Biochemist: Which surface of the target, a bacterial aspartyl protease, does this nanobody cover? Both chains are numbered sequentially, without an antibody scheme.

The target is MRIYKVQRIGGLMIVKAYLKGPEAIAYPKLLIDTGSTYTIIAQEILESIGCSPALAEERKRIVTASGYEMLPVVKVQRFSCLGCSVENGHVLAHTFPFGTYVDGLLGMDFLQRFLIDIRPFSGEVILRCETGKKKN

The starting nanobody is EVQLVESGGGLVQTGDSLRLSCAASGSISSFNFAAWFRQAPGKQRELVARVSRKGRQYYADFAKVRFTISRDTAKQTVYLQMSSLRPEDTAVYYCAVFLESKLYWGQGTQVTVSS

Predicted structure:
């Protein structure tokens, strides 16, 4: 296992990811969110790397405070975060309000590959990737 | 930091044409992309059109025939030429650029299409 420490910023646990599309590479800031089933990326980030949500052939339901929404499933060439990489990965696209600090949510579809130790008293989260599964 | 200023919005009639301009504070040829988004009252923001650094263009379905995105690198400006405007095109139109892993937004310009 590899151990990665992230630090709380104003009560949020934020990590930088690597996201590759046909046109460009982005480094979105993602909120670590164990309450989200799916990894969700701002639609504008996905458009900027050439991954259009309008071309999605599949949608997935997410639950919100007001009910549910159907979000497009967007294919990306590579998604890397916390020392783990996924080739030909899938993320959901959504619109975040202007002024939102993060560019998306890192959800359980990605996080489930880690052992997660949440330490609210110290404001730390410790994540451990399965040993030998993903390397550079 | 990149600053963007949209202009060219206004009140027009169904069937009219309008050209939106987005003046940038930096070289627009260095952006990973430039784009126009729009948001109508009570709706989510949606892509209208985008152009990559290499000049590849993409349009939302509603825009494919009626709208054209372009760049003028001499003027550091991104344009949206809109024709055959309809009441459903009424929205605030936002210019956006992507540089070094960050999106930059303009303040928006209102387009209102009366019937």
């Amino acid at each position: 296992m590899r151990i990665y420490k992230v630090q709380r910023i104003g009560g949020l646990m934020i990590v930088k990811a690597y996201l590759k599309g046909p046109e460009a590479i982005a480094y979105p800031k993602l909120l670590i969110d164990t309450g989200s089933t799916y990894t969700i990326i701002a639609q504008e980030i996905l458009e900027s790397i050439g991954c259009s949500p309008a071309l999605a052939e599949e949608r997935k339901r997410i639950v919100t405070a007001s009910g549910y929404e159907m979000l497009p499933v967007v294919k990306v060439q590579r998604f890397s975060c916390l020392g783990c990489s996924v080739e030909n990965g899938h993320v959901l696209a959504h619109t975040f309000p202007f002024g939102t600090y993060v560019d998306g949510l890192l959800g359980m579809d990605f996080l489930q590959r880690f052992l997660i130790d949440i330490r609210p008293f110290s404001g730390e989260v410790i994540l451990r990737c399965e040993t030998g599964k993903k390397k550079n | 930091e990149v600053q963007l200023v949209e202009s060219g919005g206004g009140l027009v009639q169904t069937g009219d044409s309008l050209r939106l301009s987005c003046a940038a504070s930096g070289s627009i040829s260095s952006f990973n992309f430039a784009a126009w988004f729009r948001q109508a009252p009570g709706k989510q923001r949606e892509l209208v059109a985008r152009v990559s650094r290499k000049g590849r263009q993409y349009y939302a379905d509603f825009a494919k025939v009626r709208f054209t995105i372009s760049r003028d690198t001499a003027k550091q400006t991104v344009y949206l030429q809109m024709s055959s405007l309809r009441p459903e095109d009424t929205a605030v139109y936002y210019c956006a650029v992507f540089l070094e892993s960050k999106l930059y937004w303009g303040q928006g310009t209102q387009v209102t299409v009366s019937s």

Structural biologist: It covers a short acidic helix bearing the target's Glu44, Glu47 and Ser48, the neighbouring stretch from Glu23 to Tyr27, and a loop from Thr95 to Phe98. All structures and binding effects here are computed, and only experiments could confirm them.

Biochemist: The first round is S52N in CDR2, where the binder's serine grazes target Glu23. Would the complex be more or less stable?

Structural biologist: More stable, by prediction, so this becomes the incumbent. Asn52 still only grazes Glu23, but binder Arg50 gains a salt bridge to that glutamate, while binder Tyr58 loses its hydrogen bond to target Ser52 and its contact with target Leu55. The benefit may therefore come indirectly, through the arginine.

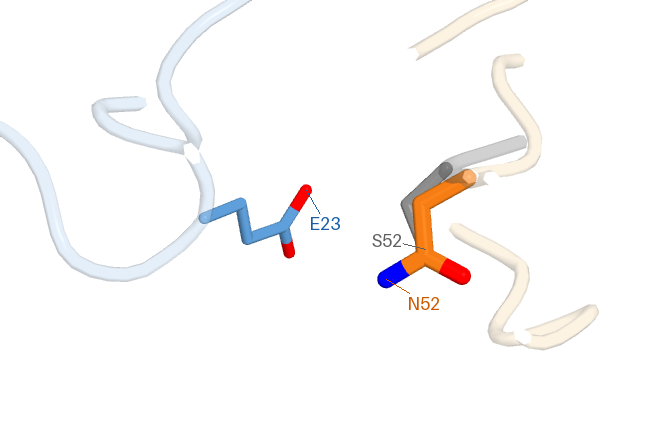
S52N beside target Glu23, with the old side chain gray, the new one orange and target residues blue. The close-ups each come from a single predicted structure, whose polar contacts are dashed; the text follows the consensus of the predictions, so the two can differ.

Biochemist: Binder Glu100, in CDR3, makes no lasting contact with the target. Is E100R an improvement or a regression?

Structural biologist: Neither; predicted binding is on par, and the incumbent stays. Arginine finds no steady partner either, which probably explains why reversing the charge matters so little.

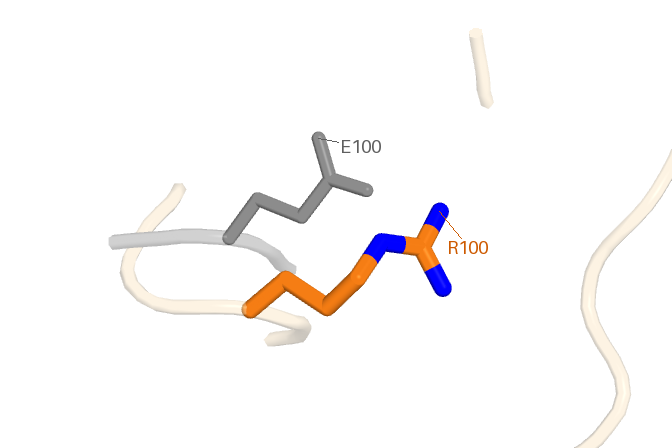
E100R, with no target residue near enough to draw.

Biochemist: Binder Phe33, in CDR1, rests against target Glu47 and Ser48. Would I regret ordering F33H?

Structural biologist: Not really; expected binding is unchanged, so phenylalanine stays. Histidine touches target Glu23 and Ser48, hydrogen-bonding to the former and to the latter's backbone, and binder Arg50 picks up target Gly50. The new bonds may just repay the lost Glu47 packing and the cost of removing water from a polar ring.

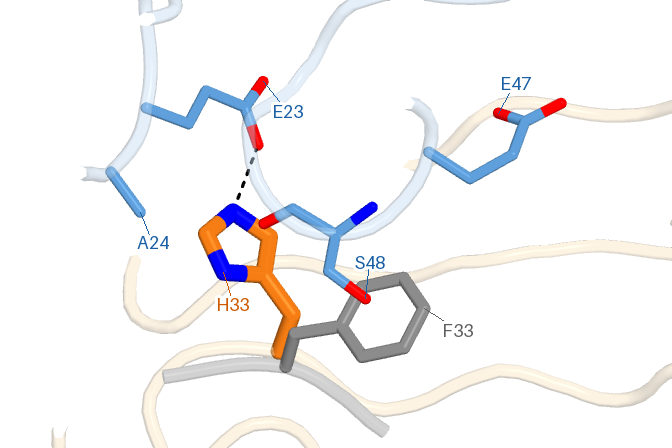
F33H with target Glu23, Ala24, Glu47 and Ser48.

Biochemist: Binder Tyr58, in CDR2, leans on target Ser52. Does Y58K show enhanced affinity over the incumbent?

Structural biologist: No, modelled affinity is comparable, and the change is not kept. Lysine holds no steady contact, and binder Arg50 loses its packing against target Glu47. The tyrosine's contact seems to contribute little.

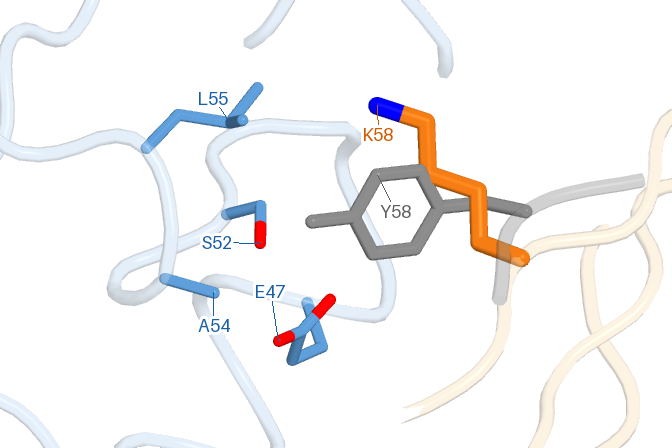
Y58K with target Glu47, Ser52, Ala54 and Leu55.

Biochemist: Binder Leu103, in CDR3, sits against target Glu44. Should I prioritize L103Y?

Structural biologist: No, deprioritize it; predicted binding falls sharply. The variant has no reliable docked arrangement, so its contacts can't be read. Perhaps the larger ring doesn't fit where leucine meets the helix.

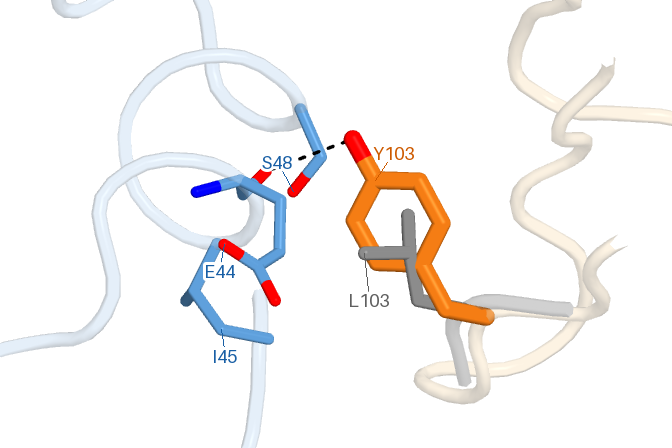
L103Y with target Glu44, Ile45 and Ser48.

Biochemist: Binder Arg50, in CDR2, forms salt bridges with target Glu23 and Glu47, lies against the latter, and hydrogen-bonds to target Ser52. What is the expected outcome of R50H?

Structural biologist: Probably much weaker binding, so arginine stays. No convincing complex emerges. Histidine is shorter and mostly uncharged, and presumably cannot bridge the glutamates.

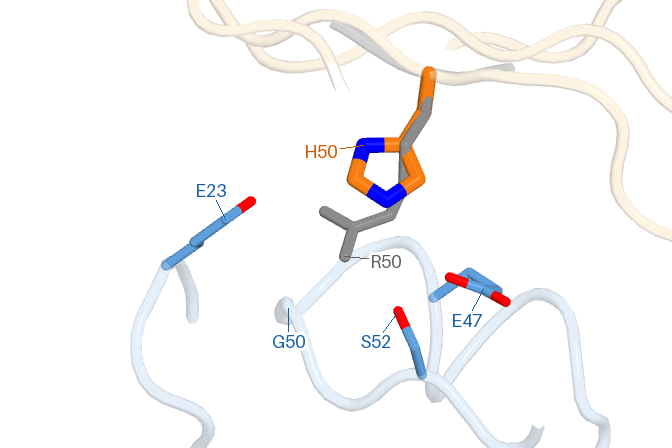
R50H laid onto the incumbent's pose, with target Glu23, Glu47, Gly50 and Ser52.

Biochemist: F33Y adds a hydroxyl to the binder ring that contacts target Glu47 and Ser48. Would that complex be more or less stable?

Structural biologist: Less stable in the prediction, so it is dropped. Tyrosine touches the same residues, and the contacts don't explain the loss. Extra bulk or an unsatisfied hydroxyl is a possibility.

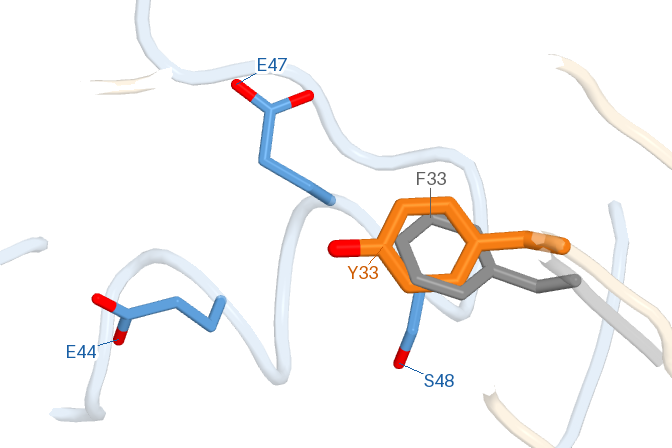
F33Y with target Glu44, Glu47 and Ser48.

Biochemist: R50Q puts a neutral amide where the binder's arginine engages target Glu23, Glu47 and Ser52. Improvement or regression?

Structural biologist: A large predicted regression, and the incumbent stands. The nanobody can't be placed with confidence. Glutamine can donate hydrogen bonds but cannot form salt bridges, which suggests that charge and reach matter here.

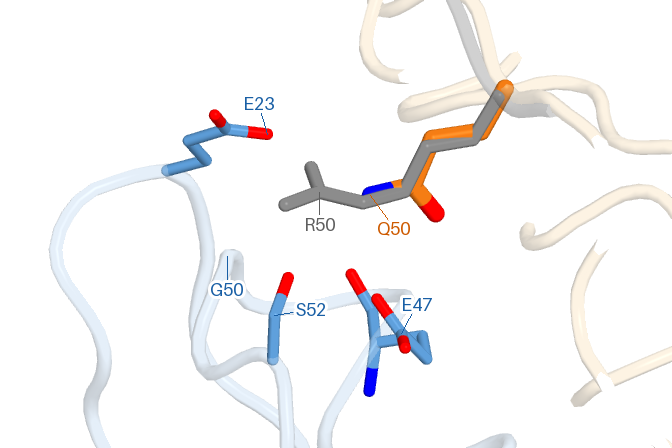
R50Q overlaid on the incumbent's pose, with target Glu23, Glu47, Gly50 and Ser52.

Biochemist: F33D replaces the binder's ring against target Glu47 and Ser48 with a small acid. Is that an order I'd regret?

Structural biologist: Probably; computed binding gets far worse. There is no trustworthy pose to inspect, but a carboxylate so near target Glu47 would plausibly be repelled.

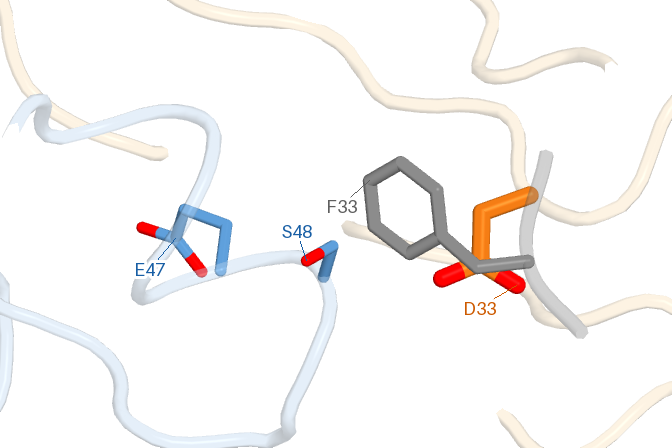
F33D with target Glu47 and Ser48.

Biochemist: L103E changes the binder leucine that lies against target Glu44. Does it enhance affinity?

Structural biologist: No, predicted affinity is greatly diminished, and leucine stays. Again the binding mode is uncertain. The change likely trades nonpolar packing for repulsion from Glu44.

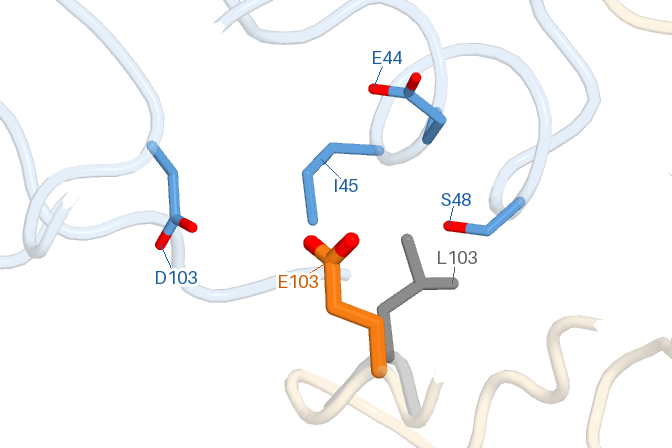
L103E laid onto the incumbent's pose, with target Glu44, Ile45, Ser48 and Asp103.

Biochemist: F33T puts a small, branched alcohol in place of the binder's ring on target Glu47 and Ser48. Should I prioritize it?

Structural biologist: Yes; predicted binding rises substantially, and F33T joins S52N in the incumbent. Threonine nestles against target Ser48 and hydrogen-bonds to its backbone, while binder Phe98 gains contact with target Ile25. Histidine reaches that backbone too without a net gain, so the bond alone seems insufficient. A compact, uncharged side chain may let the surfaces settle closer.

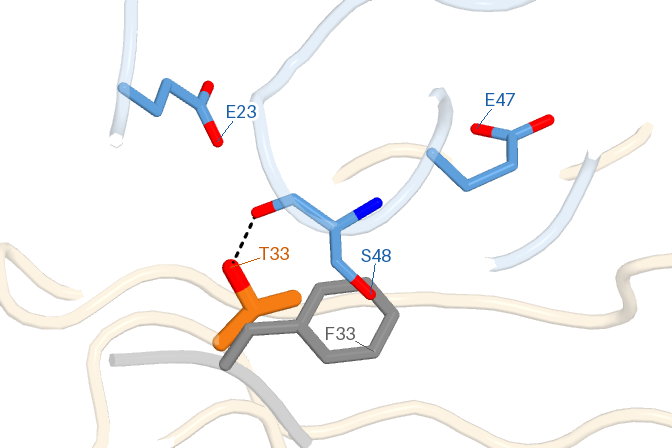
F33T with target Glu23, Glu47 and Ser48.

Biochemist: Binder Ser101, in CDR3, hydrogen-bonds to the backbone of target Ile25 and touches target Tyr27. What should I expect from S101I?

Structural biologist: Probably diminished binding against the new incumbent, so serine stays. Isoleucine keeps the Tyr27 contact but has no hydroxyl for the bond. Binder Asn52 also loses target Glu23, and binder Phe98 loses target Ala24 and Ile49, suggesting that the disturbance spreads.

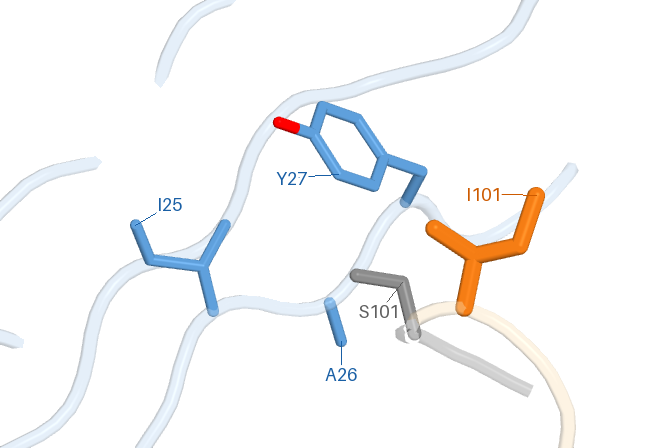
S101I with target Ile25, Ala26 and Tyr27.

Biochemist: And with S101T, at that same serine beside target Ile25 and Tyr27, is the complex more or less stable?

Structural biologist: About equally stable, as modelled, and the incumbent holds. Threonine touches Tyr27 but also lacks the Ile25 bond. Losing that bond is thus unlikely to explain isoleucine's result by itself; its greater nonpolar bulk may be responsible.

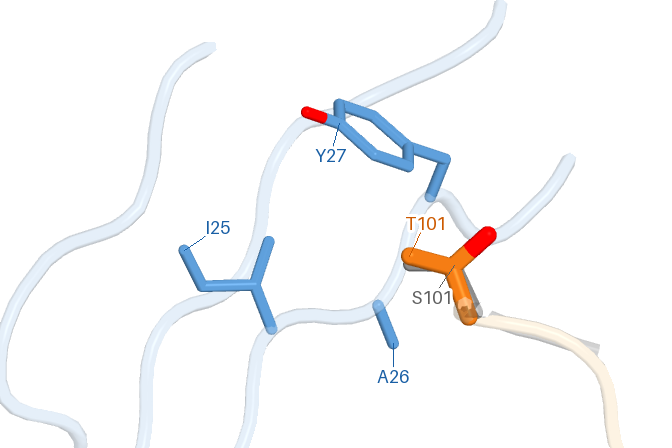
S101T with target Ile25, Ala26 and Tyr27.

Biochemist: By this round binder Arg50 pairs with target Glu23 and Glu47, hydrogen-bonds to the target's Glu47 backbone and Ser52, and lies along its Glu47 and Gly50. Is R50N an improvement or a regression?

Structural biologist: A severe regression in predicted binding, so arginine remains. Asparagine manages only a hydrogen bond to Glu47. Binder Arg45 also loses its backbone hydrogen bond to target Gln43, and binder Tyr58 leaves target Ser52. As with histidine and glutamine, the likely cause is losing a long, positive side chain.

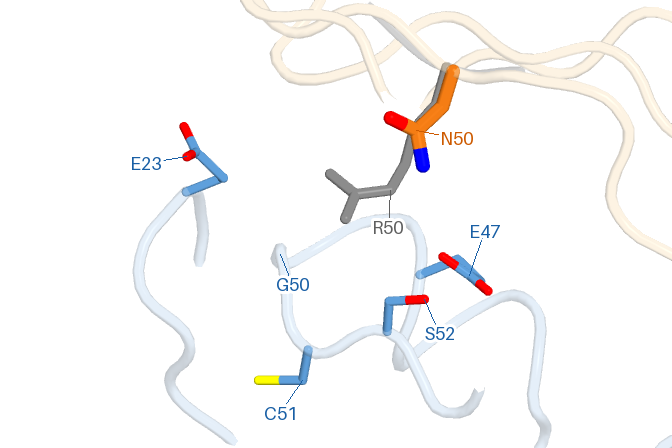
R50N with target Glu23, Glu47, Gly50, Cys51 and Ser52.

Biochemist: The binder's Phe98, in CDR3, contacts target Ala24, Ile25, Ala26, Ser48 and Ile49. Would I regret ordering F98L?

Structural biologist: No, it improves predicted binding and is kept. Leucine touches only target Ser48, but binder Ser101 gains a backbone-to-backbone hydrogen bond with target Tyr27. The smaller side chain may let CDR3 lie closer to that stretch, outweighing the lost packing.

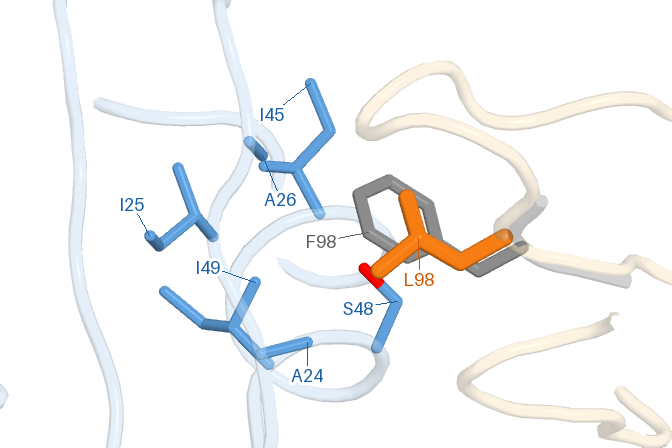
F98L with target Ala24, Ile25, Ala26, Ile45, Ser48 and Ile49.

Biochemist: Which design comes out best overall?

Structural biologist: The one carrying S52N, F33T and F98L, which has a confidently modelled interface and is predicted to bind far better than the start.

Its sequence is EVQLVESGGGLVQTGDSLRLSCAASGSISSFNTAAWFRQAPGKQRELVARVNRKGRQYYADFAKVRFTISRDTAKQTVYLQMSSLRPEDTAVYYCAVLLESKLYWGQGTQVTVSS

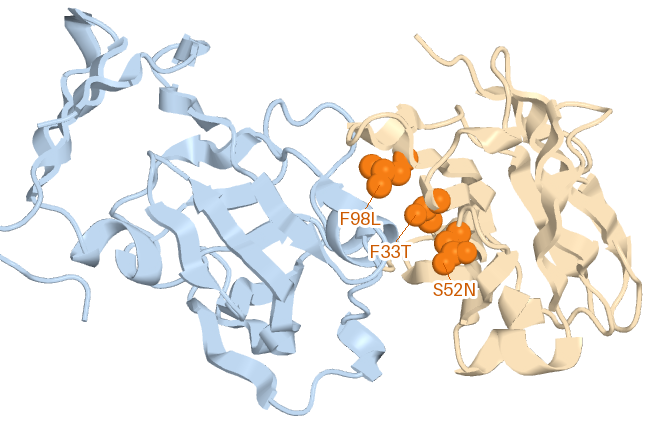
The whole final complex, with the target pale blue, the binder pale orange and the side chains changed by S52N, F33T and F98L as orange spheres.

Biochemist: So what does this target want from a binder?

Structural biologist: The predictions favor long, positive side chains facing its glutamates: binder Arg50 on target Glu47, and binder Arg45 on target Glu44. The binder's Phe37, Leu47, Leu103 and Trp105 cover that helix, while its Tyr94 and Trp105 meet target Phe98. Of these, only Arg50 and Leu103 are tested by changes.

Around that core, they favor modest side chains on the binder: threonine at 33 to reach the helix backbone, asparagine at 52, leucine at 98, and serine or threonine at 101. Positions 58 and 100 tolerate the positive residues tried. They argue against acids at 33 or 103, tyrosine at either, isoleucine at 101, and shorter, neutral replacements for Arg50.